Interviewer: The target is a fungal peptidylprolyl isomerase: MGVTKQLISPGNGTDKPKQGDTITMEYTGTLYDQNAPDNKGKQFDSSVGRGDFQTKIGVGQVIRGWDEGVLSADGGMTLGEKCRLTITGDYAYGSRGFPGLIPPNATLVFDVQLKGINSKMM

The starting minibinder has 73 residues: MRTVDELSDAEFVALIVRYYYEEYGDAPDVEVLADATDEEGGAVIADIFERHHQPRHWDVFLDELQVLLDRLA

This is the structural model for those sequences.
């Protein structure tokens, strides 16, 4: 509902993260732009070139769109999967946003790859 | 006592900078936050994102900012 997932490249189809797992993720976040290719507008953040991002998942350490997009959308991501998460503002940074970077109620597009689940890496 | 929702955009960005300084001892070196333009505020936020990956849970983050705001009051 607040997050939709588009598969870019399949993972291994078997290893799925669970609530509380530490995931290792590569991501690029852009503002949603209906007129842009793949709806990817202005980039506001990316892990590319800075090392992969590690977080616990499903525990509210990340925006709700990630918790639900990784664990639940289309049956959840599997290790190695690349997907595009389109996340509505209420599942992201809300009406406040980050002034000058992420507008109020902005829908976001995250291209992500699940590179690790705990110690198991792709 | 003011709430985070009552802050101007410039005040909100300044509070975020203060938060990252106190949490990590490492924040953008900016002097112009009280009257920053949207472009200047966005550049500060982008620098914070460069230093600290930021898909944090929003409600938790706002609550932590409110605690900080109350302490500064």
């Amino acid at each position: 509902m607040g997050v939709t997932k588009q598969l870019i490249s399949p993972g291994n189809g078997t290893d799925k993260p669970k609530q509380g797992d530490t995931i290792t993720m590569e991501y690029t976040g852009t503002l949603y732009d209906q007129n842009a290719p793949d709806n990817k507008g202005k980039q506001f953040d990316s892990s590319v070139g800075r090392g992969d991002f590690q977080t616990k998942i499903g525990v509210g350490q990340v925006i709700r769109g990630w918790d639900e997009g990784v664990l639940s959308a289309d049956g959840g991501m599997t290790l190695g999967e690349k997907c595009r998460l389109t996340i509505t503002g209420d599942y992201a940074y809300g009406s406040r946003g980050f002034p000058g970077l992420i507008p109020p109620n902005a829908t976001l597009v995250f291209d992500v790859q699940l590179k690790g689940i705990n110690s198991k890496m792709m | 006592m003011r709430t985070v929702d009552e802050l101007s955009d410039a005040e909100f960005v300044a509070l975020i900078v203060r938060y990252y300084y106190e949490e990590y001892g490492d924040a953008p070196d900016v002097e112009v936050l009280a009257d920053a333009t949207d472009e200047e505020g966005g550049a500060v936020i982008a620098d914070i994102f460069e230093r600290h990956h930021q898909p944090r849970h929003w409600d938790v983050f706002l609550d932590e900012l409110q605690v900080l705001l109350d302490r500064l009051a």

Where does it sit?

Designer: Its three helices gather around the target loop carrying Arg96, Phe98, Pro99 and Leu101, while a binder loop reaches toward target Tyr27, Arg50 and Ile63. All structures and binding effects here are computed predictions, not measurements.

Interviewer: The first step is H53Y with R56M. Binder His53 hydrogen-bonds to target Tyr27 and Arg50, while binder Arg56 only grazes the site. Is the binder rendered less effective?

Designer: Yes, it is predicted to be less effective. No reliable pose emerges, so contacts cannot explain why. The start remains the parent sequence, the best design so far, on which each step builds.

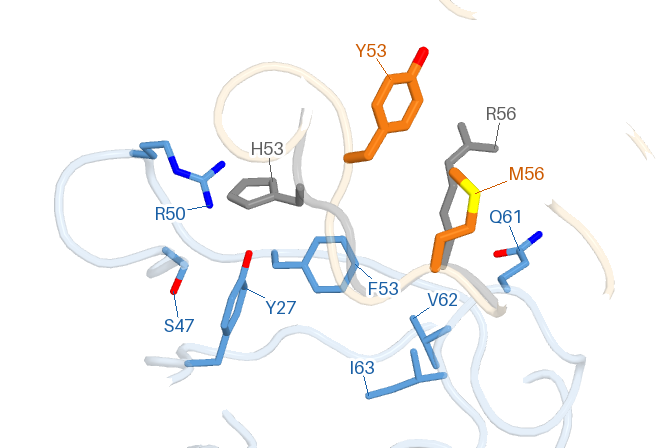
R56M and H53Y near target Tyr27, Arg50 and Gln61, with old side chains gray, new ones orange and target residues blue. Only one of the repeated predictions is pictured each time, with dashes for its possible hydrogen bonds; some don't hold up in repeat predictions, and the text doesn't count them.

Interviewer: Next come H52D, H57N and W58Y. Binder His52 has no steady contact, His57 touches target Gly60, and Trp58 lies against target Tyr93 and Arg96 through Phe98. Does it bind better?

Designer: Yes, predicted binding rises greatly, and this becomes the parent sequence. Asn57 hydrogen-bonds to the target backbone at Gly60 and Val62, and Tyr58 at Gly97 instead of Tyr93. Asp52 stays unengaged, and binder His53 loses its bond to target Tyr27. The new backbone bonds probably help, though no change is isolated.

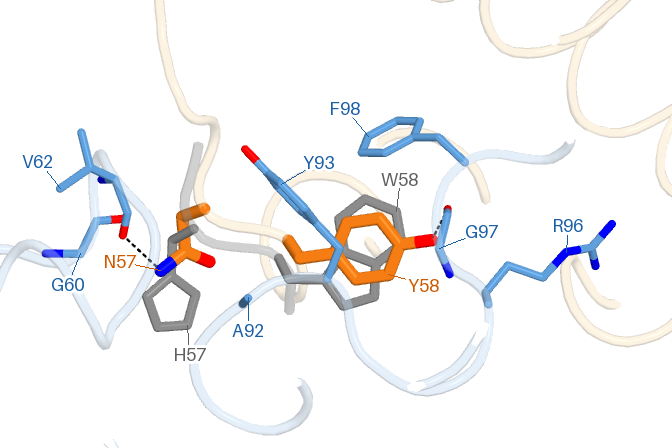
W58Y and H57N beside target Gly60, Val62, Tyr93 and Gly97.

Interviewer: Binder Gly41, in helix 2, hardly reaches target Pro99. True or false: G41L changes binding very little.

Designer: False; modelled binding improves, and the change is kept. Leucine rests against Pro99, probably burying nonpolar surface that glycine leaves open.

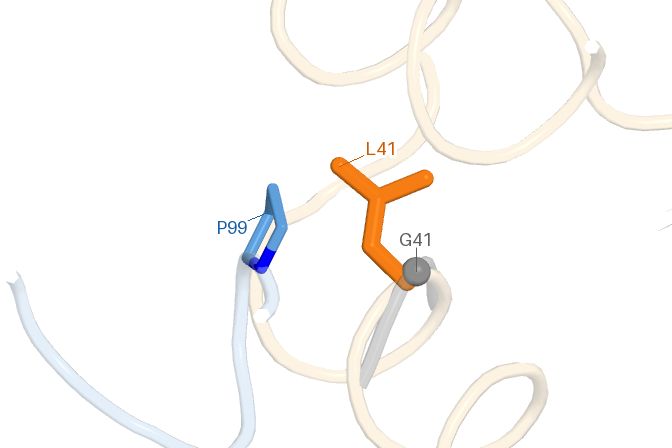
G41L beside target Pro99.

Interviewer: Binder Ala46 grazes target Leu101, while Phe49 nestles among target Phe44, Asp45, Phe98, Leu101 and Ile102. Good or bad for binding: A46F with F49L?

Designer: Bad, by prediction. Phe46 reaches target Phe44 and Leu101, but Leu49 only skims the patch, and binder Leu41 leaves target Pro99. Neighboring bulk apparently cannot replace the buried ring.

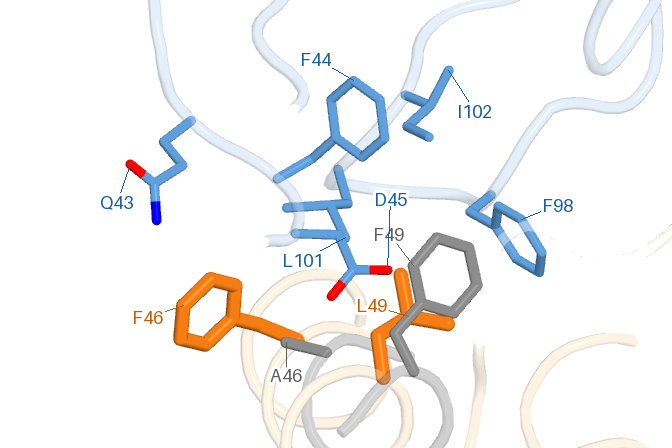
F49L and A46F near target Phe44, Phe98 and Leu101.

Interviewer: Which way does affinity move with A43K, Q54I and Y58F? Binder Ala43 has no steady partner, Gln54 brushes target Phe53, and Tyr58 bonds to target Gly97.

Designer: Downward, in the model. Lys43 stays free and Ile54 meets target Asp45 and Tyr93, but Phe58 lacks the Gly97 bond, and binder Phe49 loses target Phe44 and Asp45. The missing hydroxyl may contribute.

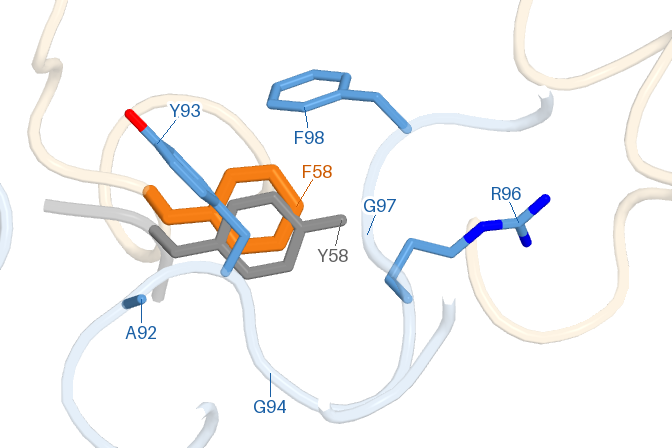
Y58F beside target Tyr93, Gly97 and Phe98.

Interviewer: Binder Pro55 rests on target Phe53, and Tyr58 on target Tyr93 and Phe98. My colleague thinks P55T with Y58K binds more poorly than the parent sequence. Is that so?

Designer: Yes, far more poorly, as predicted. Both new residues make only glancing contacts. Losing proline's rigidity and tyrosine's flat surface together probably loosens this region.

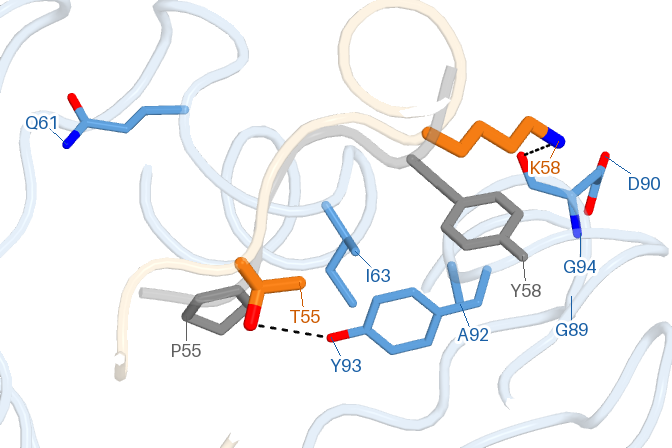
Y58K and P55T near target Ile63, Asp90 and Tyr93.

Interviewer: Binder Phe12 covers target Arg96 and Pro99, and Asn57 now leans on target Gly60. Do F12D and N57W make the binder less effective?

Designer: Yes, the prediction is much less effective. Without a trustworthy pose, I can only suggest that charge replacing a nonpolar contact, or bulk in a tight loop, is costly.

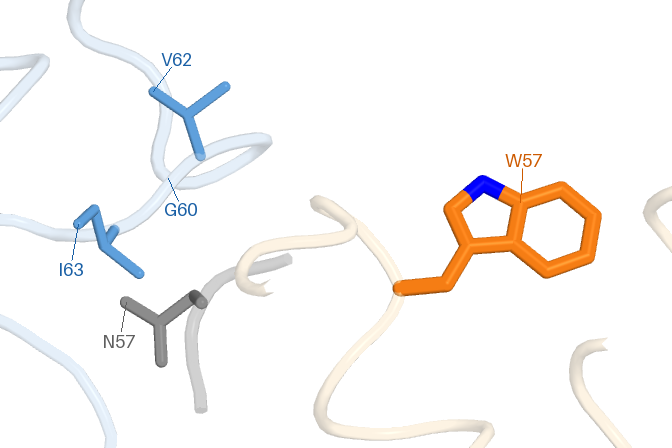
N57W laid onto the earlier design's pose, near target Gly60, Val62 and Ile63.

Interviewer: Binder Asp5 scarcely meets target Arg96, and Phe49 occupies the target's Phe44 patch. Quick question: do D5G and F49Y improve binding?

Designer: No, computed binding is far worse. Gly5's backbone bonds to Arg96, and Tyr49 keeps most contacts but loses target Ile102. Binder Leu41 and Tyr58 also lose some packing. A hydroxyl may suit this greasy patch poorly, though glycine's flexibility could matter too.

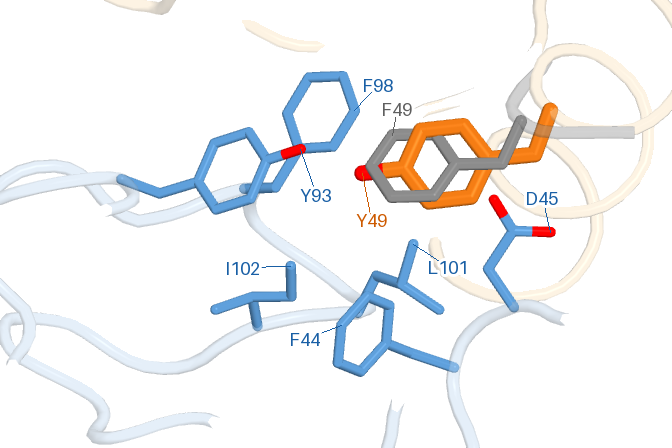
F49Y among target Phe44, Phe98, Leu101 and Ile102.

Interviewer: Binder Gln54 brushes target Phe53, and Asn57 touches target Gly60. True or false: Q54I with N57H changes binding very little.

Designer: False; predicted binding deteriorates. Ile54 settles against Phe53, and His57 contacts target Gly60 and Arg64, while binder Tyr58 loses its packing against target Gly97. These contacts do not clearly explain the decline.

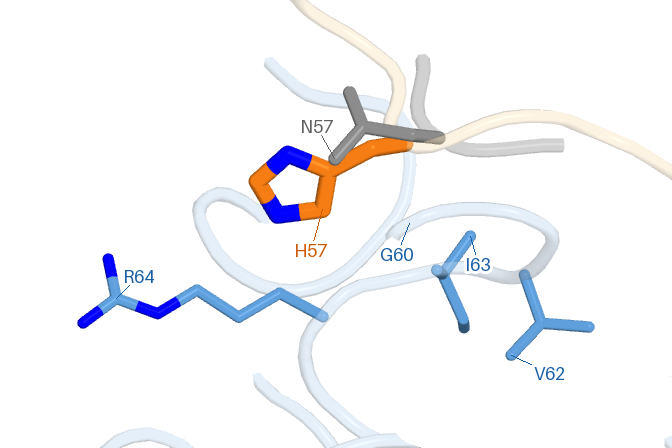
N57H near target Gly60 and Arg64.

Interviewer: Good or bad: L41W, Q54W and Y58S? In the parent sequence, Leu41 covers target Pro99, Gln54 skims target Phe53, and Tyr58 lines the target's Arg96 loop.

Designer: Very bad, in the prediction. Trp41 retains Pro99, and Trp54 gains target Asp45, Tyr93 and Phe98. Ser58 bonds to target Ala92 and touches Tyr93, but abandons Arg96 through Phe98. The added contacts seemingly cannot make up for the lost ring.

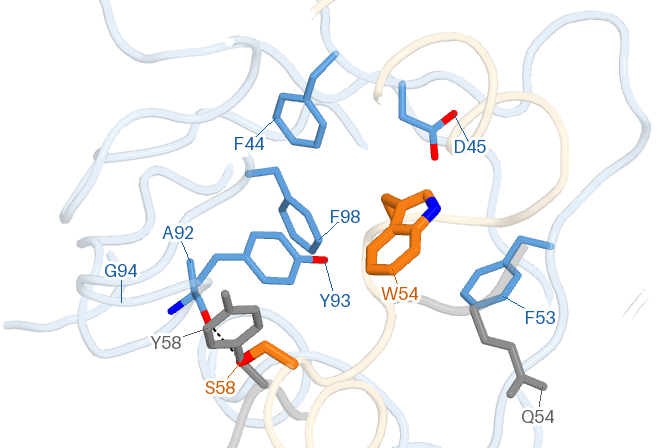
Y58S and Q54W near target Asp45, Ala92, Tyr93 and Phe98.

Interviewer: Binder Ile45 lies against target Phe98 and Leu101, while His53 currently has no stable contact. Where does affinity go with I45Y and H53Y?

Designer: Sharply downward, as modelled. Tyr45 keeps both partners, and Tyr53 gains packing plus bonds to the target backbone at Arg50 and Gly51. The contacts leave the drop unexplained; perhaps tyrosine is too large or polar at binder position 45.

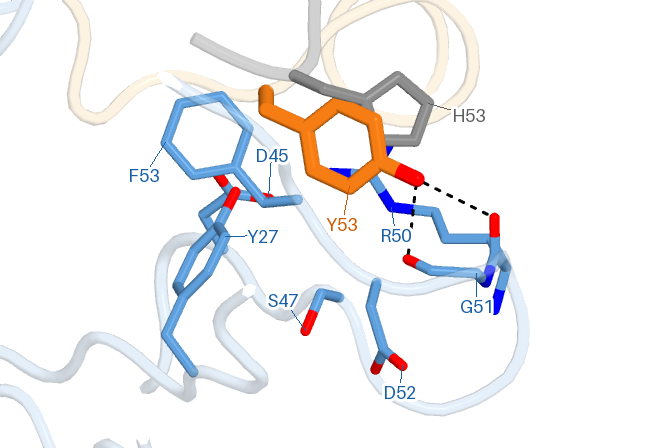
H53Y near target Tyr27, Arg50 and Gly51.

Interviewer: Binder Asp9 forms a salt bridge with target Arg96 and touches target Pro99. Is my colleague justified in expecting D9W to bind more poorly?

Designer: Yes, predicted binding is far weaker, with no dependable pose. A bulky indole probably fits badly where a small polar group meets the arginine.

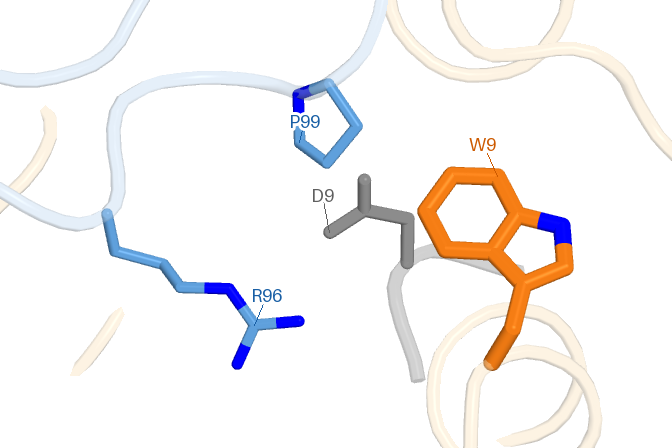
D9W laid onto the earlier design's pose, beside target Arg96 and Pro99.

Interviewer: Do H53Y, R56I and Y58L leave the binder less effective? Its His53 is unengaged, Arg56 grazes target Gln61 through Ile63, and Tyr58 holds the target's Arg96 loop.

Designer: Yes, much less effective in the model. Tyr53 makes only faint contact and Ile56 reaches target Phe98, but Leu58 retains only target Tyr93, and binder Phe49 loses target Phe44. Removing the ring at 58 is again a plausible cause.

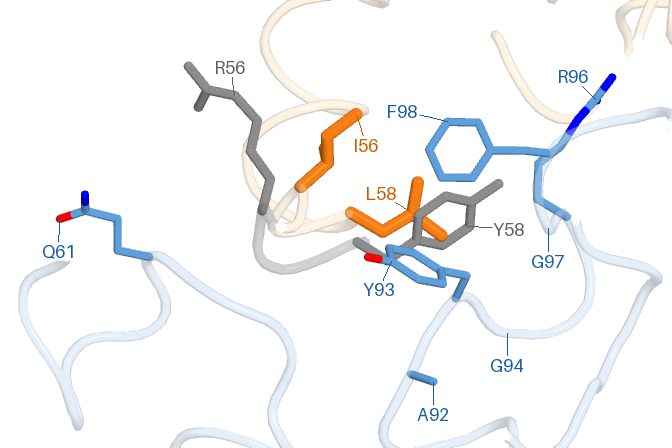
Y58L and R56I near target Tyr93, Gly97 and Phe98.

Interviewer: Binder Asp9 pairs with target Arg96, and Asp52 has no lasting partner. Do D9N and D52H make it bind better?

Designer: Yes, predicted binding goes up, and both enter the parent sequence. Asn9 hydrogen-bonds to Arg96 and still touches target Pro99, His52 brushes target Arg50, and binder Pro55 gains a backbone bond to target Ile63. The salt bridge appears dispensable, but either change could supply the gain.

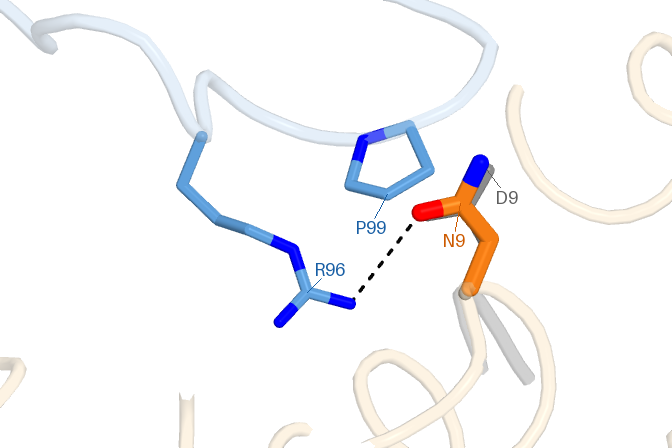
D9N beside target Arg96 and Pro99.

Interviewer: Binder Gln54 now just skims target Tyr27 and Asp45. True or false: Q54K changes binding very little.

Designer: True, by prediction, so Gln54 stays. Lysine lies against target Phe53, a contact that apparently adds little.

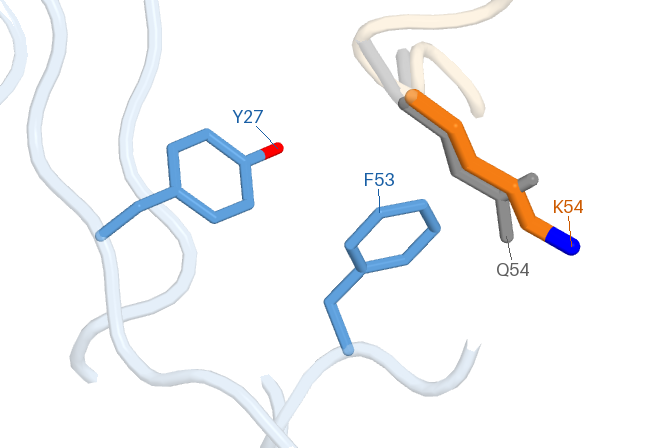
Q54K near target Tyr27 and Phe53.

Interviewer: Neither binder Tyr21, in helix 1, nor the terminal Ala73 steadily touches the target. Good or bad: Y21R with A73Q?

Designer: Good, as computed, and both are carried forward. Neither new residue engages the target, so contacts offer no explanation; an effect on the binder's fold or charge is possible.

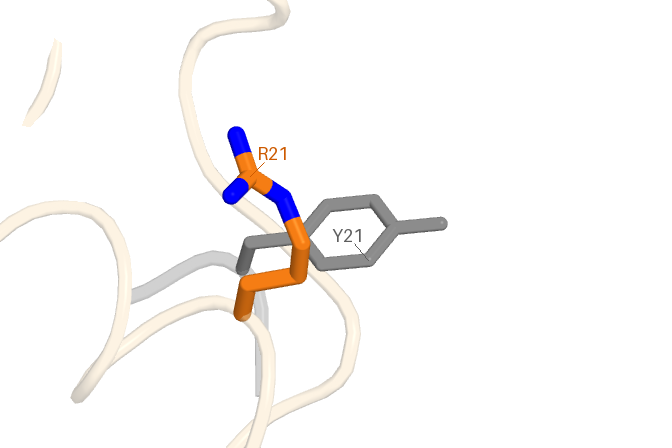
Y21R, with no target residue close enough to draw.

Interviewer: Binder Asn9 bonds to target Arg96, while Glu50's backbone and His53 now bond to target Arg50. Which direction does affinity take with N9D, E50A and H53Y?

Designer: Predicted affinity stays about level, and the parent sequence stands. Asp9 restores the salt bridge, Ala50 keeps the backbone bond, and Tyr53 bonds to the target backbone at Arg50 and Gly51. Tyrosine seems tolerable here, so earlier losses involving it may reflect the accompanying changes.

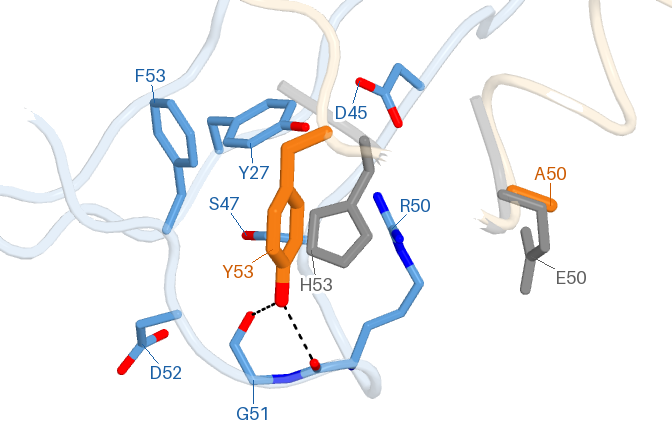
H53Y and E50A near target Tyr27, Arg50 and Gly51.

Interviewer: Which design ranks best overall?

Designer: The one carrying D9N, Y21R, G41L, H57N, W58Y and A73Q, predicted to bind far better than the start: MRTVDELSNAEFVALIVRYYREEYGDAPDVEVLADATDEELGAVIADIFERHHQPRNYDVFLDELQVLLDRLQ

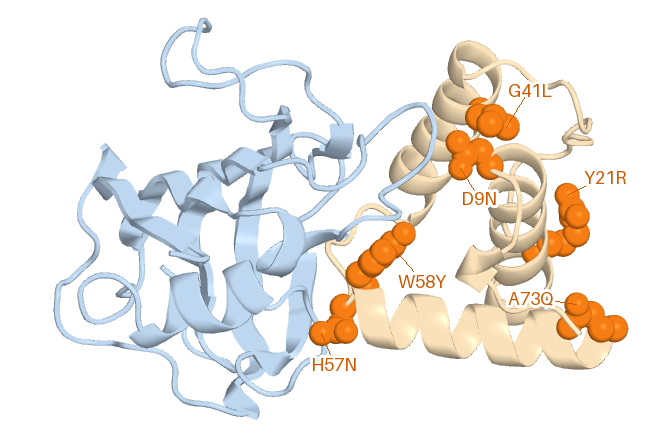
The whole final complex, target pale blue and binder pale orange, with side chains that differ from the start as orange spheres.

Interviewer: What does this target want from a binder?

Designer: The predictions favor nonpolar cover for target Phe98, Pro99 and Leu101, supplied by binder Phe12, Val13, Ile16, Leu41, Ile45, Phe49 and Phe61. They favor tyrosine at binder position 58, combining a ring with a bond to target Gly97, and small polar residues at 9, facing target Arg96, and 57, facing the target backbone around Gly60. Binder His53 and Pro55 hold the loop against target Arg50 and Ile63.

They disfavor tryptophan at binder position 9. With less certainty, because the changes come in groups, they also disfavor aspartate at 12, tyrosine at 45, leucine or tyrosine at 49, rings at 57, and removing the ring or hydroxyl at 58. Extra contacts alone do not assure better predicted binding.